# A helical minibinder for a DUF6036 domain-containing protein

How can a small protein grip a surface where an aromatic ring sits among acidic side chains, each of them comfortable in water? That is the problem posed by this site on a DUF6036 domain-containing protein from Pseudomonadota. Every structure and effect described here comes from computational prediction, and no binding has been measured.

Target sequence: MNRGQLQHVILEVGRRFDLETFYIIGSAAIFAAVSDLAPGELTATRDVDVIPLNDDPTLIDRIDFVLGEASDFDDEYGYYVQGASSRTPSYAPRSWQRRCIPVRVETYIGLCMEPHDLALSKLGAGREKDLDFVRAAFDLAVIDRDELLGRVADIDCPQDMRDRIEERIRALAK

Starting binder, 63 residues: GPLEEEARYTVRKWIGVVYPDVGLSPEEQEKIVDEGMEEYKKNKPKNIRQMLKLVKDFLKERN

In silico complex, binder last:
């Protein structure tokens, strides 16, 4: 995945579903902030997670059917769109929506999850691939340790989970 | 198995996408699901991607 492919998805989602503005979360959101020269841990994703502003499950299912995995779109381009609900970004800090980076293609706007909020969501999930992503984001200096630590208090989760996220931040920033 | 259960759910989920304007009765929906599962048994998909392709093709051709 690269920035041009992200922009292509914004155009196709906007046109096909008549959506002027929508959120983009998950790994592909990083391309609002990084160039096409990003390392494989940041570029390995083949999907773009899209949250419509109206959290309509029928619209989410339509996006999956038309642009999702094994669609004609996926067969043609080798990447695809996954519809998601507003609850999907687990461990996202409060107000993550307000920090999104707008990416405009024609009249359409993808509101891409900001790299620190995205990294915290991955640090909460804690799968090995999630930690590899965060490590690569540190290496590119698109996330800052102190900024991450400052946002942990805004994550709605148990305290022991916030403590674990802080441990992961400190381990990966070194 | 688990892939067959996922296929049945997927057919049922996407009926609303393909037939949005028609108030299908539960019986009509289950008939479509059963037809989709017959396609599943004929084609014997081996993974999620193959199953998704099969279900999408089935629903497109039926509509």
């Amino acid at each position: 995945m690269n920035r041009g492919q992200l922009q292509h998805v914004i155009l196709e989602v906007g046109r096909r579903f008549d959506l002027e503005t929508f959120y983009i979360i998950g790994s592909a959101a990083i391309f609002a902030a990084v160039s096409d020269l990003a390392p494989g841990e940041l570029t390995a994703t083949r999907d773009v997670d899209v949250i419509p502003l109206n959290d309509d499950p029928t619209l989410i299912d339509r996006i999956d059917f038309v642009l999702g995995e094994a669609s004609d779109f996926d067969d043609e381009y080798g990447y695809y769109v996954q519809g998601a609900s507003s609850r999907t970004p687990s461990y996202a800090p409060r107000s993550w929506q307000r920090r999104c980076i707008p990416v405009r293609v024609e009249t359409y706007i993808g509101l891409c999850m900001e790299p620190h909020d995205l990294a915290l969501s991955k640090l909460g999930a804690g799968r090995e691939k999630d930690l590899d992503f965060v490590r690569a984001a540190f290496d590119l200096a698109v996330i800052d340790r102190d900024e991450l630590l400052g946002r942990v208090a805004d994550i709605d989760c148990p305290q022991d989970m916030r403590d674990r996220i802080e441990e992961r931040i400190r381990a990966l920033a070194k | 198995g688990p892939l067959e259960e996922e296929a049945r759910y997927t057919v049922r989920k996407w009926i609303g996408v393909v037939y949005p304007d028609v108030g299908l009765s539960p019986e009509e929906q289950e008939k479509i699901v059963d037809e989709g599962m017959e396609e599943y048994k004929k084609n014997k998909p081996k993974n999620i991607r193959q199953m998704l392709k099969l279900v999408k093709d089935f629903l497109k051709e039926r509509n």

The site includes the target's helical residues Asp61, Arg62, Asp64 and Phe65, a loop from Gly68 to Ser71, and then Asp72, Asp74 and Asp75. The binder meets it with helices 1 and 3. Each mutant is compared with the parent sequence, meaning the best design up to that point. Substitutions are always in the binder.

## Helix 1 beside the target's Asp61 and Asp64

Q: Relative to the starting binder, would Trp14 to Phe be expected to raise or lower binding?

A: Raise it, most likely. Trp14 lies against the target's Asp64 and Phe65 and hydrogen bonds to the backbone of Asp61. Phe keeps the packing but has no ring NH to donate, so that bond goes, as does one from the binder's Lys56 to the Phe65 backbone. The lost bonds do not explain a gain; perhaps the smaller ring simply fits better. Phe14 enters the parent sequence.

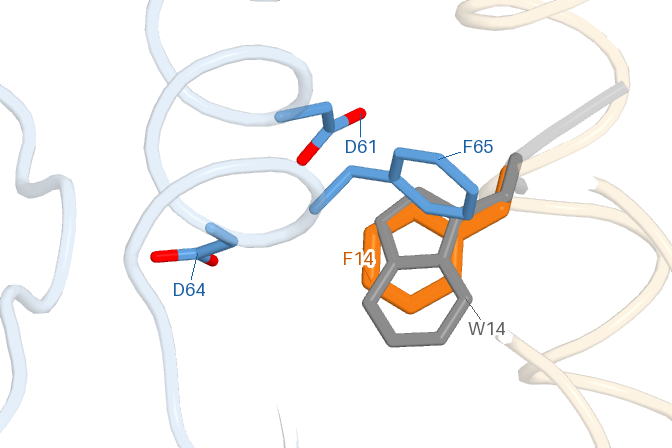
Trp14 to Phe beside the target's Asp61, Asp64 and Phe65, with the old side chain in gray, the new one in orange and target residues in blue. In every panel, a dashed line is a polar contact in that particular model; a bond that most other predictions lack is treated as absent in the text.

Q: Is there any binding benefit from Lys13 to Glu?

A: None; it is predicted to be a large liability. In the parent sequence, Lys13 rests on the target's Asp61 and forms a salt bridge with Asp64. Glu loses both contacts and brings its own negative charge near Asp61, so attraction has probably given way to repulsion. Lys13 stays.

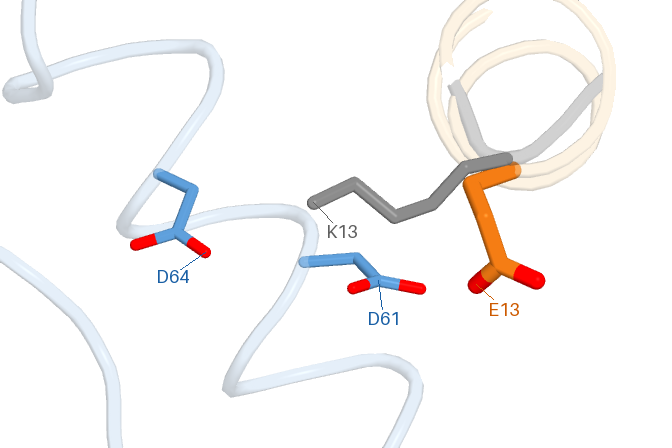
Lys13 to Glu, with the target's Asp61 and Asp64.

## Helix 3 along the target's Phe65 and loop

Q: What happens to binding if we go with Lys56 to Tyr?

A: Predicted binding gets much weaker. Lys56 lies across the target's Phe65 and hydrogen bonds to the backbone of Asp64 and Glu69. The mutant has no reliable modelled placement, so its contacts are unknown. A rigid phenol plausibly cannot replace a flexible chain whose ammonium tip can reach several backbone carbonyls. Lys56 is kept.

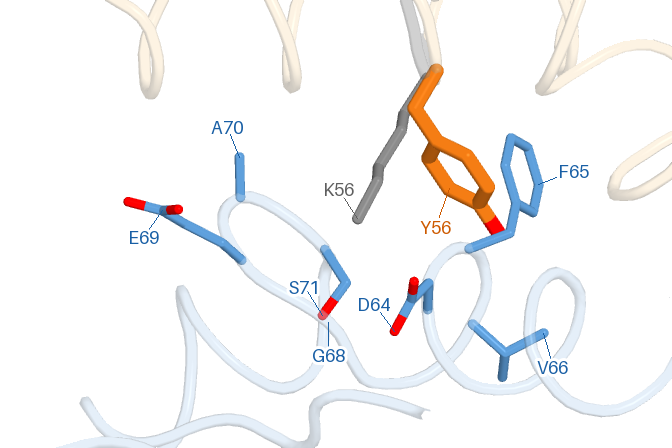
Lys56 to Tyr, overlaid on the parent's pose, with target residues including Asp64, Phe65 and Glu69.

Q: Does the Leu59 to Lys mutant represent an improvement in binding?

A: No, the prediction is a large regression. Both side chains touch the target's Phe65, and the binder's Lys13 even gains a salt bridge with Asp61, so the contacts alone do not account for it. One possibility is that position 59 is partly buried, where a charge costs more than a hydrocarbon. Leu59 remains.

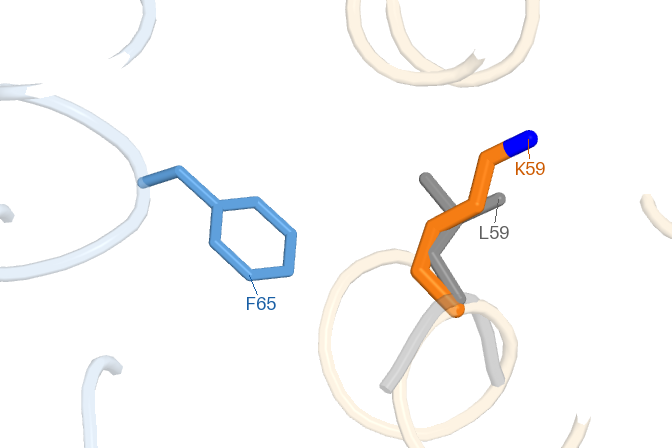
Leu59 to Lys next to the target's Phe65.

Q: Would Phe14 to Arg, Arg49 to Thr and Lys53 to Trp together be expected to raise or lower binding?

A: Lower it, most likely, and by a lot. In the parent sequence, Phe14 packs against the target's Asp64 and Phe65, Arg49 touches Ala70 and pairs with Asp74 and Asp75, and Lys53 also pairs with Asp75. The mutant cannot be placed with confidence. Removing an aromatic ring and the charges facing those aspartates could each do harm, but the blame cannot be divided. None of the substitutions is kept.

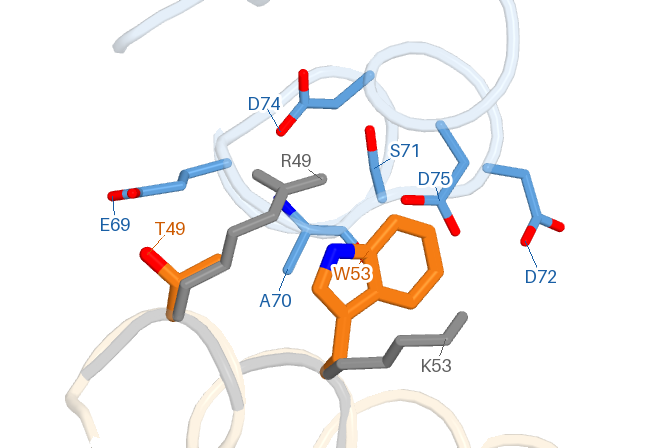
Arg49 to Thr and Lys53 to Trp, overlaid on the parent's pose, with target residues including Ala70, Asp74 and Asp75.

## The rim of the interface and positions beyond it

Q: Does Glu6 to Ala with Pro26 to Lys bring any binding benefit?

A: No benefit and no harm are predicted. Position 6 in helix 1 and position 26 in helix 2 make no lasting contact with the target, before or after. The mutant is more positive overall, but charge placed away from the acidic site seems to do little. The parent sequence stands.

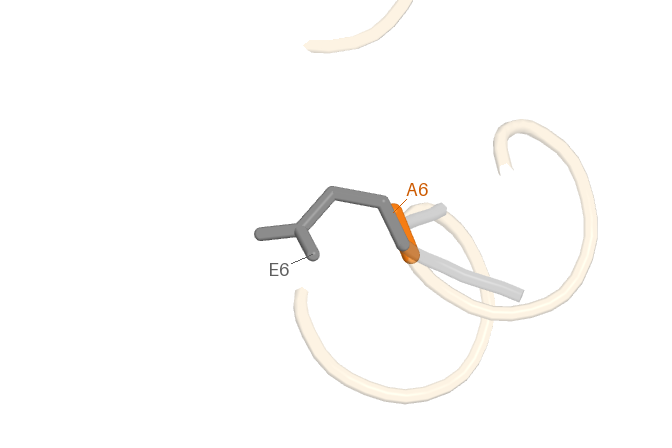
Glu6 to Ala, with no target residue near enough to draw.

Q: What happens to binding with Tyr9 to Gln, Pro26 to Lys and Leu52 to Ile?

A: Nothing really; predicted binding is roughly unchanged. Positions 9 and 26 stay clear of the target. In helix 3, Leu52 touches the target's Glu69, and Ile reaches Ala70 as well. The binder's Lys13 gains a salt bridge with Asp61, and Lys56 recovers its hydrogen bond to the Phe65 backbone. Extra contacts evidently do not guarantee a better design, and the mutant is set aside.

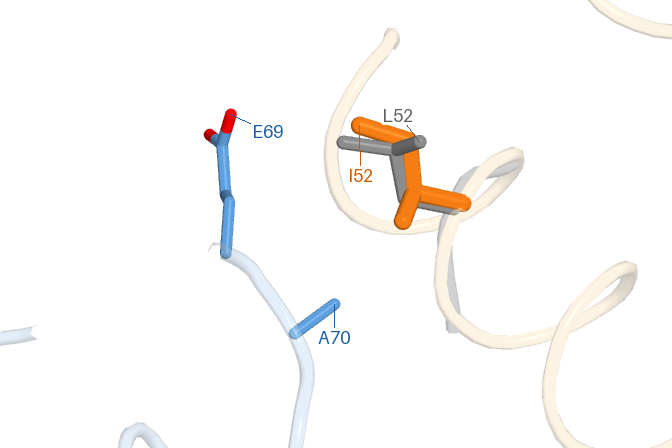
Leu52 to Ile beside the target's Glu69 and Ala70.

Q: Is the mutant with Glu27 to Gly and Ile48 to Thr an improvement?

A: No, it is a predicted regression. Neither position 27 in helix 2 nor position 48 in helix 3 holds a steady contact with the target in either design, so the interface offers no explanation. Glycine may loosen helix 2, although the two substitutions are not separated here. The parent sequence is unchanged.

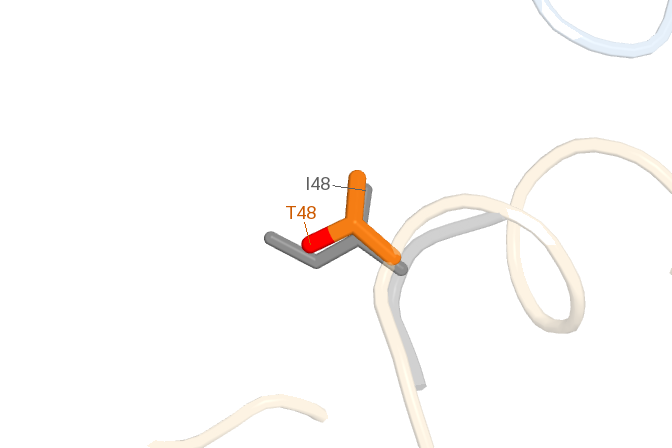
Ile48 to Thr, with no target residue close enough to show.

Q: Would Tyr9 to Gln with Pro20 to Ala be expected to raise or lower binding?

A: Raise it, most likely. Both positions are in helix 1 and neither touches the target consistently, yet the binder's Arg49 gains a salt bridge with the target's Glu69. Alanine suits a helix better than proline and may let the binder settle differently. Gln9 has already appeared in a neutral mutant, which hints at Ala20 without isolating it. Both join the parent sequence.

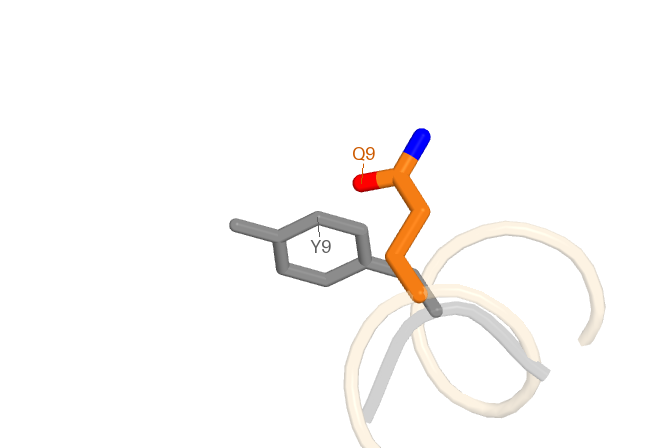
Tyr9 to Gln, with no target residue within drawing distance.

## Side chains facing the target from Asp64 to Asp75

Q: Is there any binding benefit from Leu52 to Glu?

A: None; the model makes it a severe liability. Leu52 packs against the target's Glu69, whereas Glu puts a carboxylate beside that carboxylate. The binder's Asp57 also ends up near the target's Asp72, and Lys13 loses its salt bridge with Asp64. Repulsion at position 52 may be shifting the whole binder. Leu52 is retained.

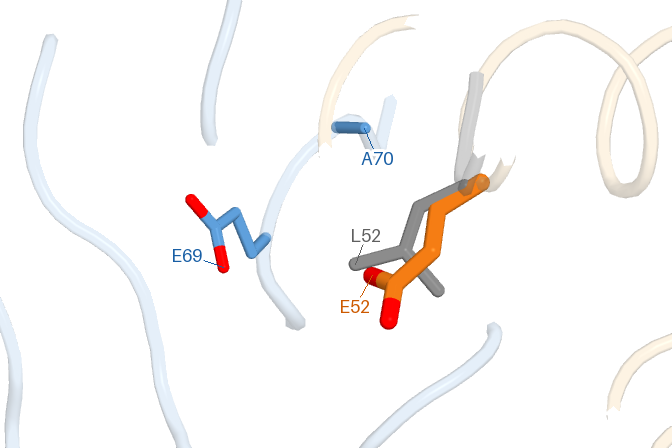
Leu52 to Glu, with the target's Glu69 and Ala70.

Q: What happens to binding if we make Lys60 to Asp?

A: It is predicted to weaken sharply. Lys60, in helix 3, lays its chain on the target's Phe65 and forms a salt bridge with Asp72. No dependable bound arrangement emerges for the mutant. Asp is probably too short to cover the ring, and it carries the same charge as Asp72. Lys60 stays.

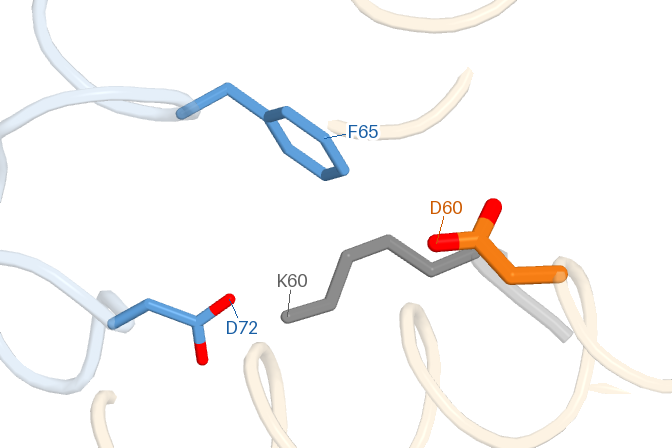
Lys60 to Asp, overlaid on the parent's pose, with the target's Phe65 and Asp72.

Q: Does Arg49 to Met represent an improvement in binding?

A: No, it is a large predicted regression. Met preserves the packing against the target's Glu69 and Ala70 but loses the salt bridges with Glu69, Asp74 and Asp75. Neither relief from the nearby positive charge of the target's Arg46 nor a new pairing of the binder's Lys53 with Asp72 makes up for that. Because the packing survives, the charge looks like the main contribution of Arg49, which is kept.

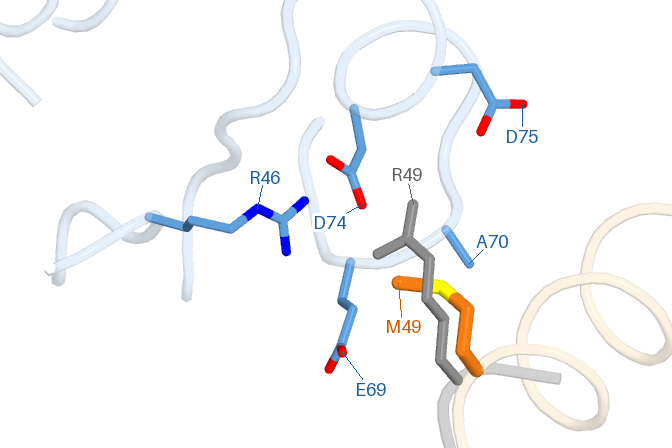
Arg49 to Met among the target's Arg46, Glu69, Ala70, Asp74 and Asp75.

Q: Would Phe14 to Leu with Leu52 to Arg be expected to raise or lower binding?

A: Lower it greatly, in all likelihood. The parent sequence has Phe14 against the target's Asp64 and Phe65, and Leu52 against Glu69; the mutant finds no convincing position on the target. Leu lacks the flat aromatic face, and Arg may be too long for its spot despite a charge that complements Glu69. Either could be responsible, and neither is adopted.

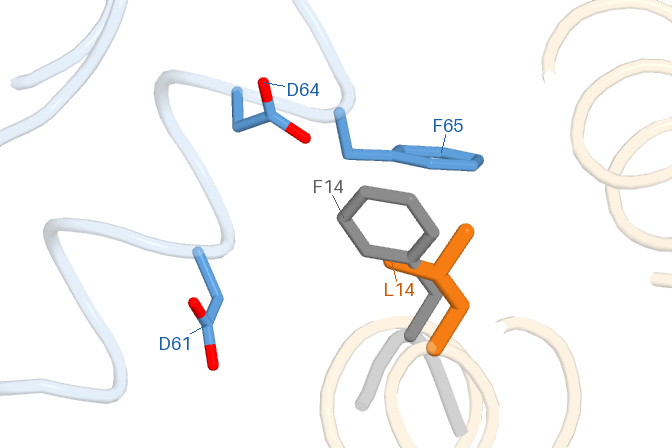
Phe14 to Leu, with the target's Asp61, Asp64 and Phe65.

## The three helices in combination

Q: Is there any binding benefit from Arg8 to Glu, Ile48 to Thr and Leu52 to Ile?

A: Yes, a predicted benefit. Position 8 in helix 1 stays away from the target, Thr48 now grazes the target's Glu69, and Ile52 extends its packing from Glu69 to Ala70. The binder's Lys13 adds packing against Asp64 and Lys56 regains its bond to the Phe65 backbone, while Arg49 gives up its salt bridge with Glu69.

A closer fit along the loop is plausible. However, Ile52 appeared earlier in a neutral mutant and Thr48 in a worse one, so the credit belongs to the combination. All three enter the parent sequence.

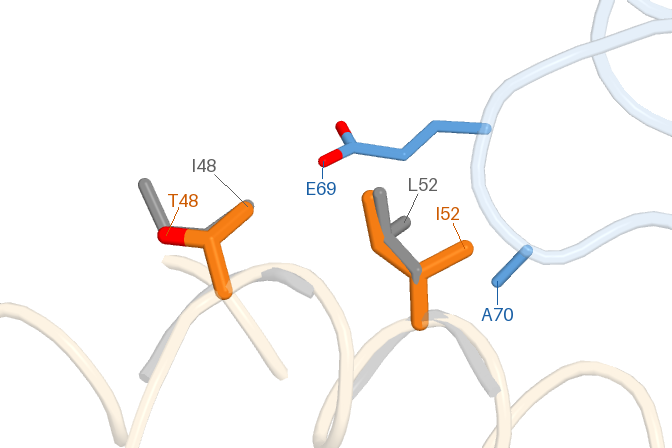
Leu52 to Ile and Ile48 to Thr beside the target's Glu69 and Ala70.

Q: What happens to binding with Pro26 to Lys, Glu38 to Ala and Lys42 to Ala?

A: Very little, according to the prediction. All three lie in helix 2 and have no steady contact with the target in either form, which probably explains the tolerance. The parent sequence stands.

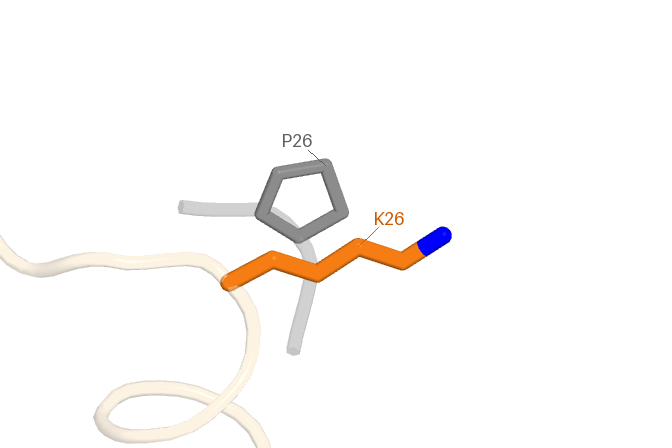
Pro26 to Lys, with no target residue near enough to appear.

Q: Do Ile52 to Leu, Lys53 to Pro and Lys60 to Glu add up to an improvement?

A: No, they give a steep predicted regression. In the parent sequence, Ile52 touches the target's Glu69 and Ala70, Lys53 pairs with Asp75, and Lys60 rests on Phe65. The mutant's placement is too uncertain to read. Leu52 served in earlier parents, so suspicion falls on a proline that could disrupt helix 3 and on another acid at position 60. The mutant is dropped.

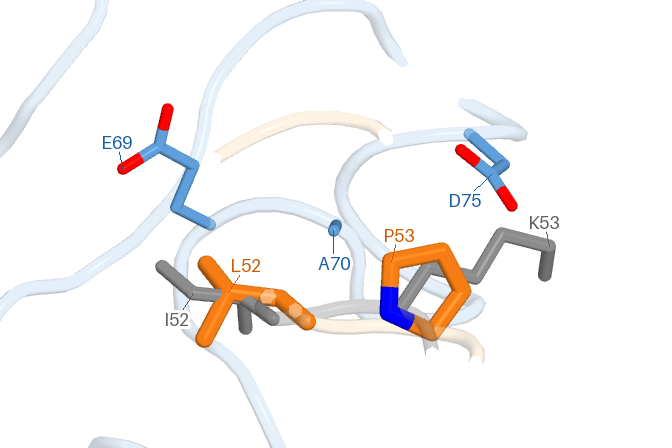
Ile52 to Leu and Lys53 to Pro, overlaid on the parent's pose, with the target's Glu69, Ala70 and Asp75.

Q: Would Lys53 to Glu with Lys60 to Arg be expected to raise or lower binding?

A: Lower it, most likely by a wide margin. Position 53 trades its salt bridge with the target's Asp75 for contact with Ala70. Arg60 only brushes Phe65 and Ala70, where Lys packed against Phe65, and the binder's Arg49 and Ile52 both lose Ala70. The charge reversal is a natural suspect, but the poorer packing of Arg may also matter. Both lysines stay.

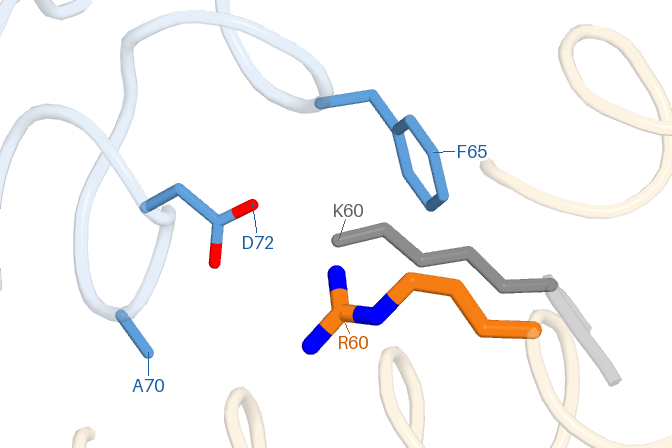
Lys60 to Arg, with the target's Phe65, Ala70 and Asp72.

## What the target asks of a binder

The best design carries Arg8 to Glu, Tyr9 to Gln, Trp14 to Phe, Pro20 to Ala, Ile48 to Thr and Leu52 to Ile. It is predicted to bind far better than the starting binder, and its interface is modelled with confidence.

Best design: GPLEEEAEQTVRKFIGVVYADVGLSPEEQEKIVDEGMEEYKKNKPKNTRQMIKLVKDFLKERN

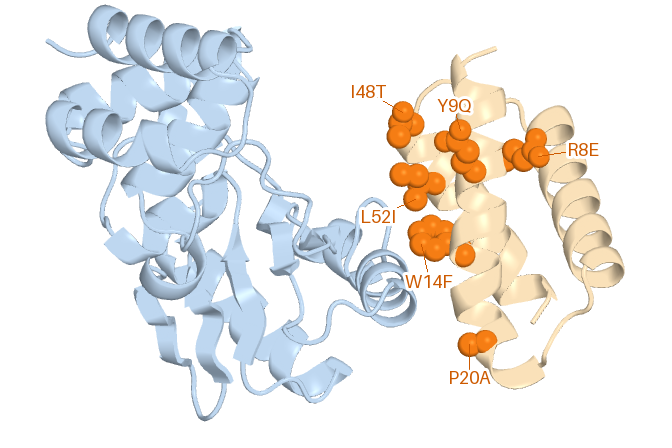
The final complex, with the target in pale blue, the binder in pale orange and side chains that differ from the start as orange spheres.

The predictions favor nonpolar cover for the target's Phe65, supplied by the binder's Phe14, Val17 and Val18 and the chains of Lys56 and Lys60. Phe is preferred to Trp at position 14, while the valines are untested. Leu is preferred to Lys at 59, even though it makes no steady target contact in the best design. At 52, a branched hydrocarbon such as Ile or Leu suits the loop at Glu69 and Ala70.

Around this patch, the predictions favor positive side chains in specific places: Lys13 by the target's Asp61 and Asp64, Arg49 by Asp74 and Asp75, and Lys56 reaching the backbone of Asp64, Phe65 and Glu69. Lys53 by Asp75 also looks worth keeping, though it is only ever changed alongside other residues.

They disfavor acids at 13, 52 and 60, loss of the charge at 49 and Tyr at 56, and probably an acid or proline at 53. Positions away from the target allow more freedom, but changes there can still move predicted binding in either direction.